# Nanobody substitutions against an NADPH-dependent FMN reductase-like protein

The target was an NADPH-dependent FMN reductase-like domain-containing protein from Bacteroidota.

Target sequence, possibly a single domain: MKKILALNGSPRPAGNTTFLLEQFLKGAKTGRTIAEELRTQDLNLEYCSGCLRCNILKRCSLRGDDWESLSHKILESDVLVFASPVYFHHLTASLKKVLDRFRSFTHVQITETGLIHTPHQIWNKDFVLLLTMGSPNAKEAQPIIELFQFMAEMLGDGNRLHVICGTRLAVSRQVIRTEQELLELYPKLGLPATLAKQDYLTNQSVLSECEALGERLAGW

Starting nanobody (VHH), numbered sequentially like the target: DVQLVESGGGLVQPGGSLRLSCAASGDTSRISIMGWYRQAPGKQRELVATITRRGHTYYADSVKGRFTISRDNAKNTVYLQMNSLRPEDTAVYYCNALELLEGRNKKHYWGQGTLVTVSS

Predicted complex (target, then binder):
């Protein structure tokens, strides 16, 4: 039984990121998978305080919030999905707050030349990063991708990272709109209507890639 | 290394039907999406339809209701049933297979294409 945990960093239920995640989970839904989606904005989490007790305890010392339960689900998962719109060139704050608590999964030693990260347990997971952005240029996501590349490598050399980006998405539900609906939308955004056909096809490709990735990681 | 072989193209009158087939061979285990693209003279290649391994389909608006993509996973073959054909459907139709790689990387495999001509 493959366990999938999805962390939805979108603050908006009808945001474009949520639809990418829905397609991924639709593809991953099989009789051999268990999937759970959590909205990071709804989690009761304290901020990491930088206390470093997790170096010794091999767990976070902050208790009484949702981290203990969430960390257990993270450790047991085979597939971790992180979905976020790009806000100011990075993740949403609520998703980054969760990632700050990932500090508790590692021992960190400061040396004269850098940091040595040693995971308390070696991971072997698929990491899935689903991003949406207003920019037509997916390179706007590069800082996020670099963070996840580092995190996946640090937690185990067997981890794999998969990234899908939706681009030029400005308004709720845009990624699922028909070509005609985009033709009507784009002038209102100050965009040439001639972009509607190409963006519709791009959106369909992105949604199909999300669904196909879900299918593959679920064992299809 | 994946090889794609298309068949089923030809000349048909407006309102007619054709069925395209694409057989995939080689290392097909990592192919996530198969589909059809088309290229009319003087135009860019454009998506027509895709299908996932579980049979979920995506279509260009211009062909919805007229074209149906399907696949037979046991034969590694994808089909495009084209009904109510119009002269603007005239194009070379290409089979495509898509492998999703690590990071943002993707690999497309293409067939050689099969010509569909819709004219009286």
């Amino acid at each position: 039984m493959k366990k999938i945990l999805a962390l939805n960093g979108s603050p908006r239920p009808a945001g474009n990121t949520t639809f990418l995640l829905e397609q991924f989970l639709k593809g991953a839904k099989t009789g051999r998978t268990i999937a759970e989606e959590l909205r990071t904005q709804d989690l009761n989490l304290e901020y990491c305080s930088g206390c470093l007790r997790c170096n010794i305890l091999k767990r976070c010392s902050l208790r009484g919030d949702d981290w203990e339960s969430l960390s257990h689900k993270i450790l047991e998962s085979d597939v971790l999905v992180f979905a976020s719109p790009v806000y100011f060139h990075h993740l949403t704050a609520s998703l980054k707050k969760v990632l700050d608590r990932f500090r508790s999964f590692t021992h960190v030693q400061i040396t004269e030349t850098g940091l040595i990260h040693t995971p308390h347990q070696i991971w072997n997971k698929d990491f899935v990063l689903l991003l949406t952005m207003g920019s037509p240029n997916a390179k706007e996501a590069q800082p996020i991708i670099e963070l996840f590349q580092f995190m996946a490598e640090m937690l185990g050399d067997g981890n794999r990272l998969h990234v899908i980006c939706g681009t030029r998405l400005a308004v709720s539900r845009q990624v699922i709109r028909t070509e005609q609906e985009l033709l009507e939308l784009y002038p209102k955004l100050g965009l040439p209507a001639t972009l509607a056909k190409q963006d519709y096809l791009t959106n369909q490709s992105v949604l199909s890639e999300c669904e196909a990735l879900g299918e593959r990681l679920a064992g299809w | 290394d994946v090889q794609l072989v298309e068949s089923g193209g030809g000349l048909v009158q407006p309102g007619g039907s054709l069925r395209l087939s694409c057989a995939a061979s080689g290392d097909t285990s990592r192919i996530s999406i198969m589909g059809w693209y088309r290229q009319a003279p003087g135009k860019q290649r454009e998506l027509v339809a895709t299908i996932t391994r579980r049979g979920h389909t995506y279509y260009a608006d211009s062909v919805k209701g007229r074209f149906t993509i399907s696949r037979d996973n046991a034969k590694n073959t994808v089909y495009l049933q084209m009904n109510s054909l119009r002269p603007e459907d005239t194009a070379v139709y290409y089979c495509n297979a898509l492998e999703l790689l690590e990071g943002r990387n993707k690999k497309h495999y293409w067939g050689q294409g099969t010509l569909v001509t819709v004219s009286s």

All structures were modeled, and the binding outcomes drawn from them are predictions rather than measurements.

## 1. M34Y + Y58R + R104P

With M34Y + Y58R + R104P, predicted affinity rose over the starting design, and this mutant became the parent. In CDR2, Y58 had hydrogen-bonded to target Q23, E211 and the L207 backbone. R58 kept the bond to Q23, added one to target S208 and formed a salt bridge with E211, while still lying against L207 and S208. In CDR3, P104 rested on target I145 and V163 as arginine had. CDR1 position 34 made no lasting contact in either form. The new charge pair is a plausible source of the gain, but the substitutions were not separated.

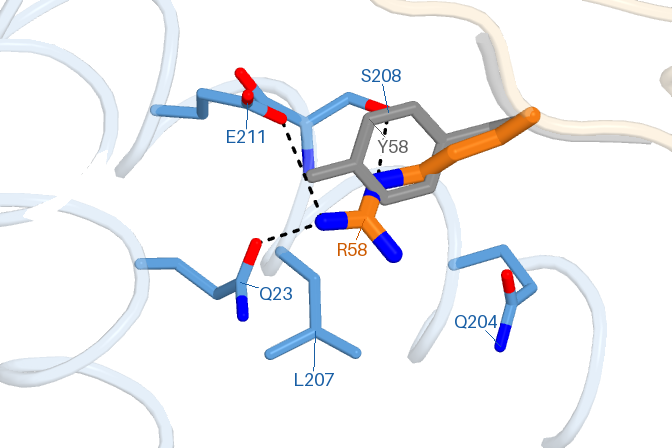
Y58R beside target Q23, L207, S208 and E211, with the old side chain gray, the new one orange and target residues blue. Each close-up shows one of several predicted models, with close polar atoms joined by dashes; the text goes by what most predictions agree on, which may be fewer bonds.

## 2. I33K + R54M + R58Y

I33K + R54M + R58Y greatly underperformed the parent in silico. No reliable binding pose emerged, so only the old contacts offer clues. In CDR1, I33 had packed against target S208, E209 and A212, where lysine might bury a charge. In CDR2, R54 had hydrogen-bonded to the backbone of target G27 and K29, which a methionine side chain cannot do. Tyrosine at 58 also could not retain the salt bridge to target E211.

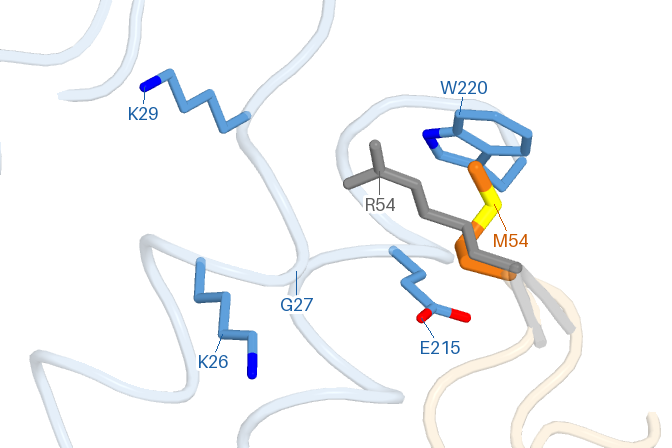
R54M laid onto the parent's pose, near target K26, G27, K29, E215 and W220.

## 3. R54H + R58F + L98V

Predicted affinity fell sharply with R54H + R58F + L98V, and the pose shifted. H54 still touched target E215 and W220 but lost arginine's hydrogen bonds. F58 lay against target Y200, L201 and Q204, without the polar links to Q23, S208 and E211. In CDR3, shortening L98 to valine ended its steady contact with target E209. Any of these losses could have contributed.

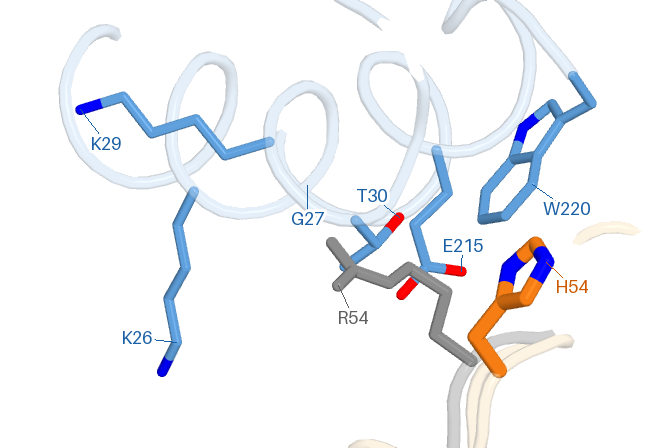
R54H with target K26, G27, K29, T30, E215 and W220.

## 4. S32D

The predicted effect of S32D was positive, and it was carried forward into the new parent. In CDR1, S32 had only grazed target A212 and R216. Aspartate packed against R216 and formed a salt bridge with it, so the gain probably came from giving this positive helix residue a complementary charge. Binder L100 also regained a contact with target E209 that mutant 1 had lost.

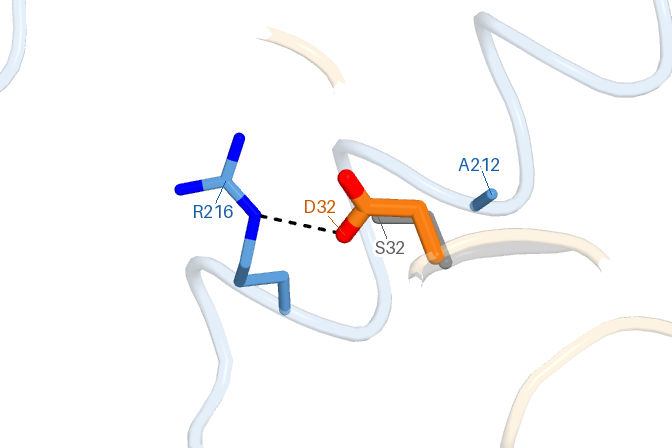
S32D next to target A212 and R216.

## 5. D32R

D32R caused a large decrease in predicted affinity. Arginine still lay against target R216 and reached the backbone of target W220 with a hydrogen bond, but the salt bridge was gone. Aspartate ahead of serine, and arginine far behind aspartate, suggests that the sign of the charge facing R216 mattered.

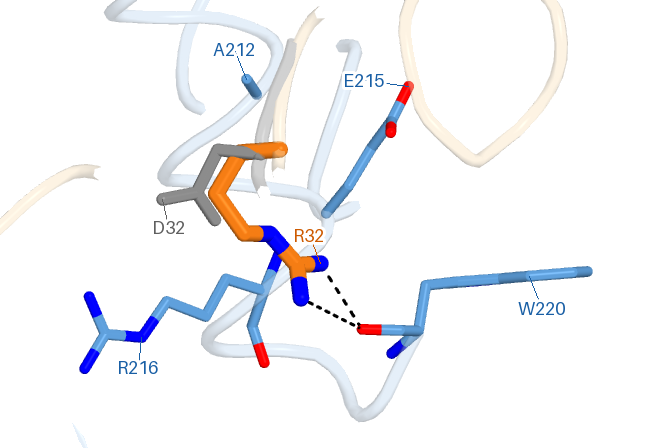
D32R among target A212, E215, R216 and W220.

## 6. D32S + H56R + P104L

For D32S + H56R + P104L, the predicted effect was negative. Serine gave up the salt bridge to target R216. In CDR2, R56 replaced histidine's hydrogen bond to target E211 with a salt bridge, but came close to the like charge of target K26. L104 covered target I145 and V163 as proline had. Given mutant 4, losing D32 was the likeliest cause.

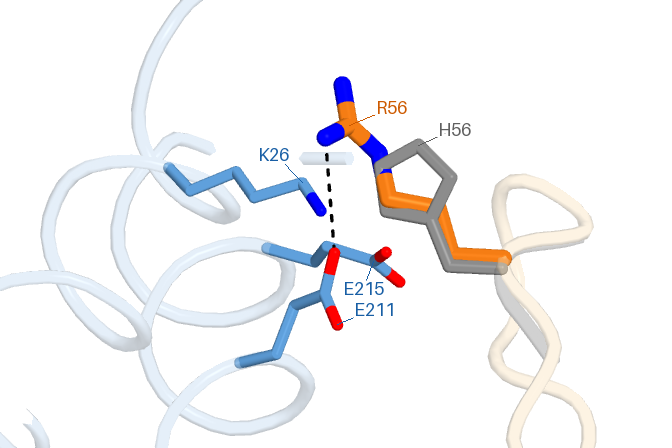
H56R with target K26, E211 and E215.

## 7. R54S + R58P + E102F

R54S + R58P + E102F lowered predicted affinity steeply. S54 hydrogen-bonded to target E215 but no longer reached G27, K29 or W220. P58 kept only its contact with target Q204, losing the salt bridge and hydrogen bonds of arginine. In CDR3, F102 settled against target R160 and H162, where glutamate had merely brushed L161. The new packing apparently could not make up for the losses. As in mutants 2 and 3, R54 and R58 were removed together, leaving their separate worth unknown.

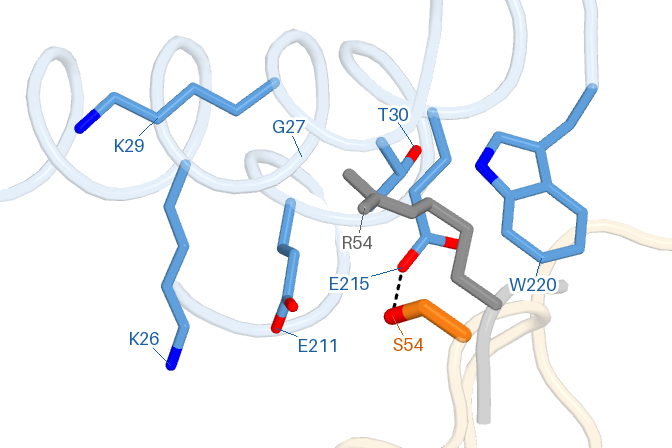
R54S near target K26, G27, K29, T30, E211, E215 and W220.

## 8. I33T + T50S + Y59W

In silico, I33T + T50S + Y59W underperformed by a wide margin, and the complex could not be modeled with confidence. Threonine offered less nonpolar surface than I33 had presented to target S208, E209 and A212. In CDR2, T50 had hydrogen-bonded to target S208, and the Y59 backbone to target Y200. Serine and tryptophan could in principle keep those bonds, so the old contacts do not fully explain the result.

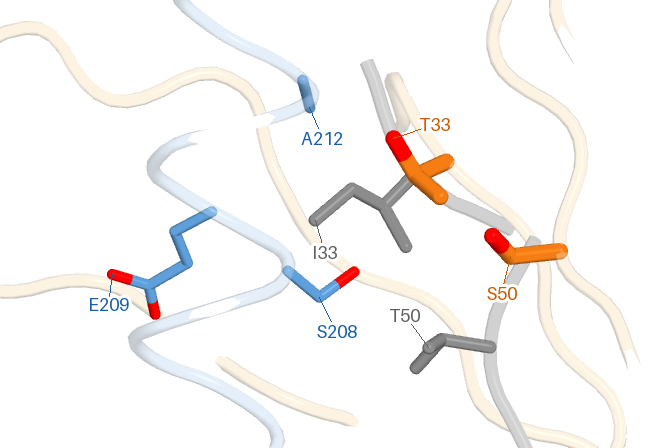
I33T and T50S facing target S208, E209 and A212.

## 9. T52Y + L100D + G103W

T52Y + L100D + G103W had a strongly negative predicted effect and yielded no dependable pose. In the parent, the small CDR2 residue T52 fitted against target A212 and hydrogen-bonded to E215. In CDR3, L100 lay on target E209 and L213, while G103 paired backbone to backbone with the target strand at L161 and V163. Bulky rings at 52 and 103 may have crowded these close approaches, and aspartate at 100 removed a hydrophobic side chain.

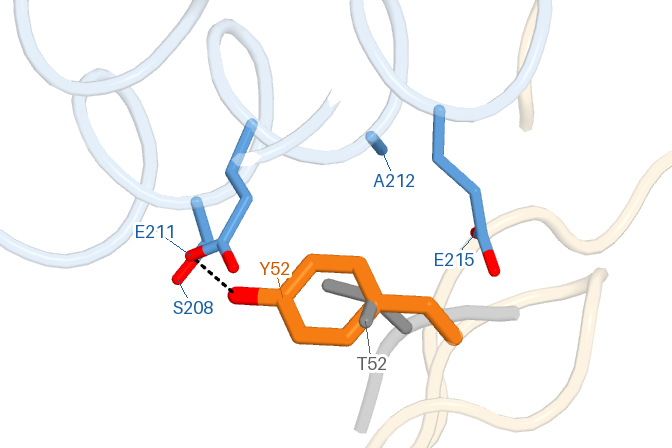
T52Y beside target S208, E211, A212 and E215.

## 10. L101Y

Predicted affinity decreased with L101Y. Neither leucine nor tyrosine at this CDR3 position touched the target consistently, so the contacts leave the loss unexplained. An effect on the loop's shape is one possibility.

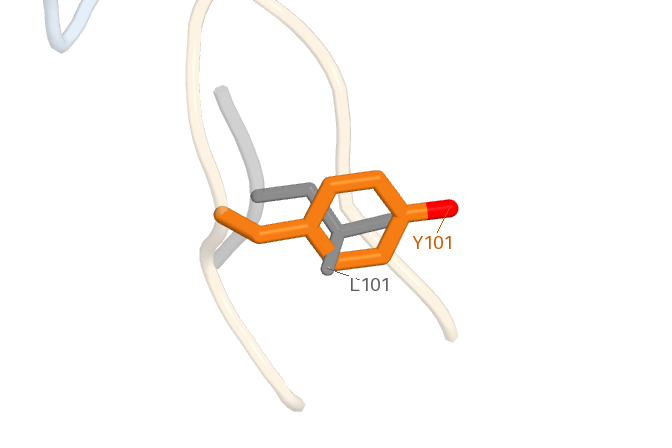
L101Y, with no target residue close enough to be drawn.

## 11. L100Y

L100Y brought a large fall in predicted affinity. Tyrosine hydrogen-bonded to target E209 and packed against E209 and I164. However, it lost leucine's contact with target L213 and the backbone hydrogen bond to target R216. A new polar bond seems to have been a poor trade for leucine's fit against the helix.

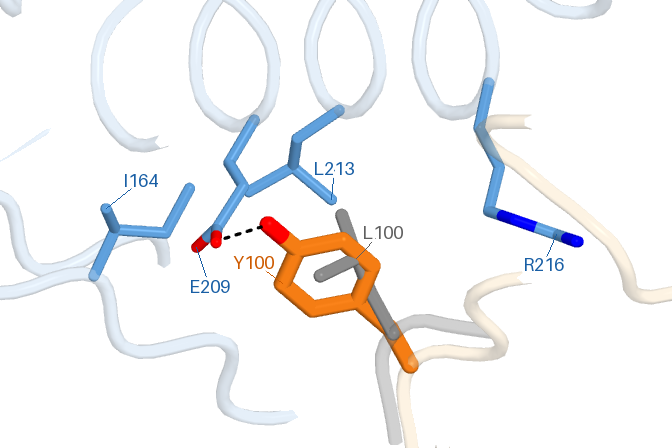
L100Y with target I164, E209, L213 and R216.

## 12. L100D

With L100D alone, predicted affinity again fell far below the parent's. Aspartate formed a salt bridge with target R216 but left E209 and L213, and the binder's Y59 backbone lost its bond to target Y200. Both replacements at 100 thus gave up L213, suggesting that this hydrophobic contact was worth more than the polar ones gained. Pairing an acid with R216 had helped at position 32, where there was little contact to sacrifice.

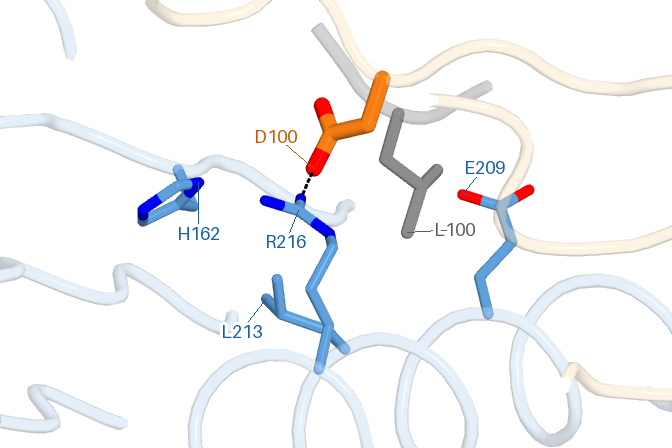
L100D with target H162, E209, L213 and R216.

## 13. P104L

P104L left predicted affinity essentially unchanged, and the parent was kept. Leucine retained the contacts with target I145 and V163 and extended to C165, but the extra packing brought no evident benefit.

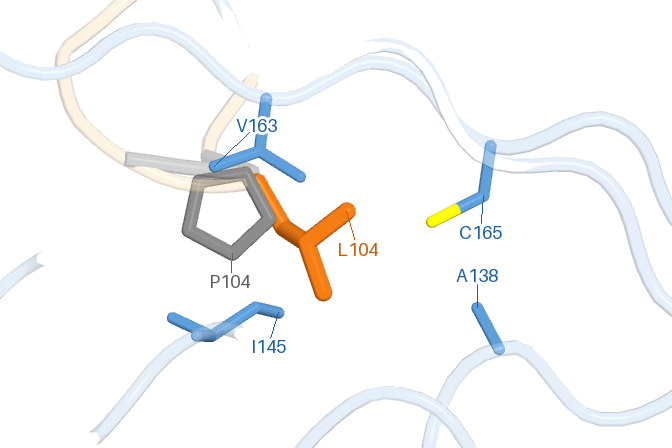
P104L against target A138, I145, V163 and C165.

## 14. R53F

The predicted effect of R53F was neutral, so it was not adopted. In CDR2, R53 had packed against target R216 despite their like charges, and its backbone had hydrogen-bonded to target E215. Phenylalanine lay against both residues, removing the charge conflict but losing that bond. The backbones of binder S29 and I31 gained hydrogen bonds to R216, while the L100 backbone lost its own. These changes may have canceled out.

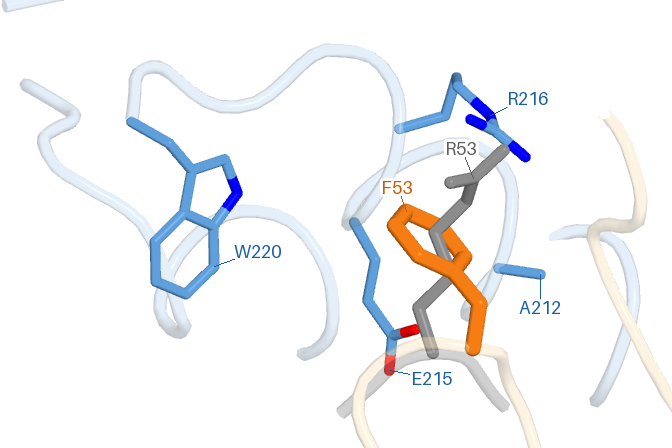
R53F near target A212, E215, R216 and W220.

## 15. H56R

H56R on its own performed about as well as the parent in silico and was not retained. Arginine exchanged histidine's hydrogen bond to target E211 for salt bridges with E211 and E215. The cost of stripping water from charged groups may have offset the attraction. With H56R and P104L each neutral alone, D32S became a still likelier explanation for mutant 6.

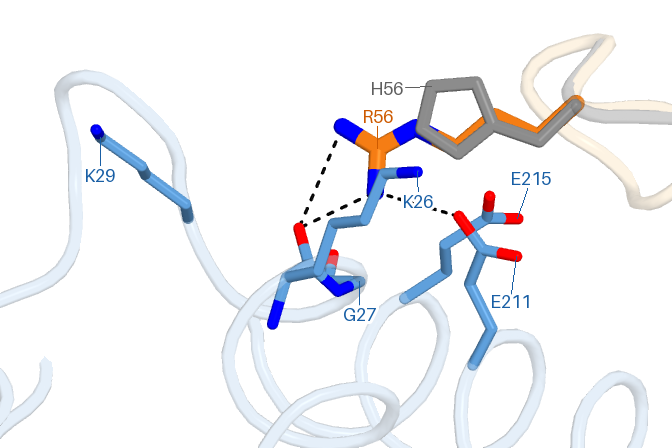
H56R with target K26, G27, K29, E211 and E215.

## 16. P104Q

Predicted affinity held steady with P104Q, and proline stayed in the parent. Glutamine rested on target I145 and V163, as arginine, proline and leucine all had. This patch appeared to accept varied side chains.

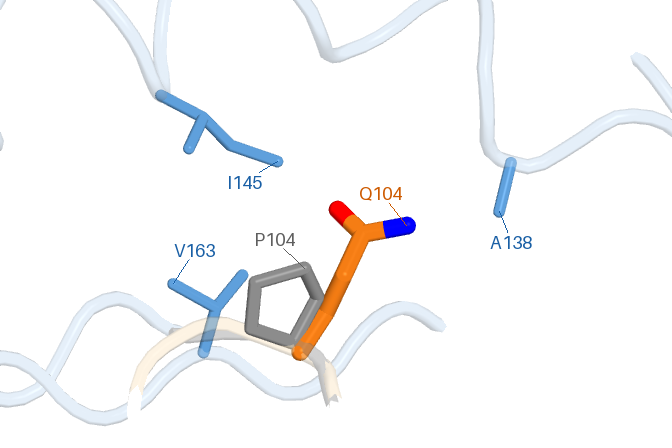
P104Q beside target A138, I145 and V163.

## 17. T52Y

As a single substitution, T52Y sharply decreased predicted affinity. Tyrosine hydrogen-bonded to target S208 and packed against S208, E211 and A212, but lost threonine's hold on target E215. Binder T50 lost its own bond to S208, R58 left target L207, and framework E46 lost its salt bridge to target K197. The ring probably did not fit without disturbing its neighbors. Like L100D, it could have accounted for much of the loss in mutant 9, so the effect of G103W remained unknown.

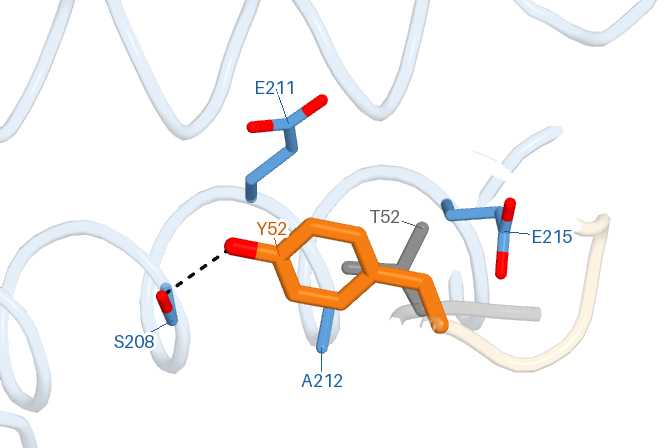
T52Y against target S208, E211, A212 and E215.

## What this target wants from a binder

The best design was mutant 4, which carried S32D + M34Y + Y58R + R104P. It far outperformed the starting design in silico, and its interface was modeled with confidence.

Final sequence: DVQLVESGGGLVQPGGSLRLSCAASGDTSRIDIYGWYRQAPGKQRELVATITRRGHTRYADSVKGRFTISRDNAKNTVYLQMNSLRPEDTAVYYCNALELLEGPNKKHYWGQGTLVTVSS

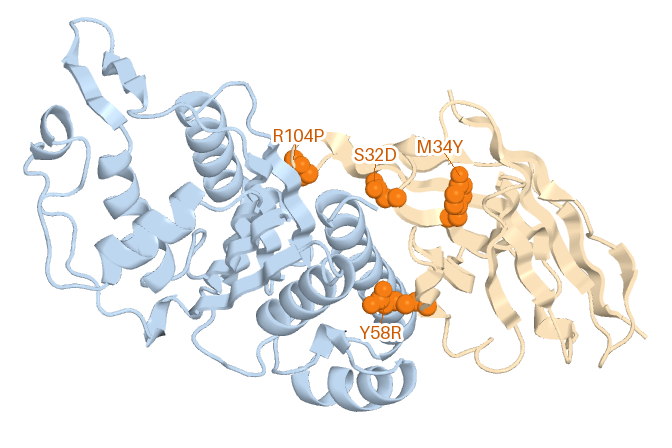
The final complex, with the target pale blue, the binder pale orange and side chains that differ from the start shown as orange spheres.

The modeled interface centered on the target helix that includes S208 through R216. The clearest evidence came from single substitutions. The predictions favor an acidic side chain at binder position 32 opposite target R216, a small polar residue such as threonine at 52 against target A212 and E215, and leucine at 100 against target L213. They also favor leucine over tyrosine at 101, for reasons the contacts did not reveal.

With less certainty, because these residues changed only in combinations, the predictions favor keeping R54 to reach the target backbone at G27 and K29, R58 to pair with target E211, nonpolar I33 against the helix, and G103 alongside the target strand. Binder positions 53, 56 and 104 tolerated the replacements tried singly, without a predicted gain.

The predictions argue against a positive charge at 32, a bulky ring at 52, tyrosine or aspartate at 100, and removing both R54 and R58. New salt bridges and hydrogen bonds did not reliably raise predicted affinity, especially when they displaced a contact that already fitted well.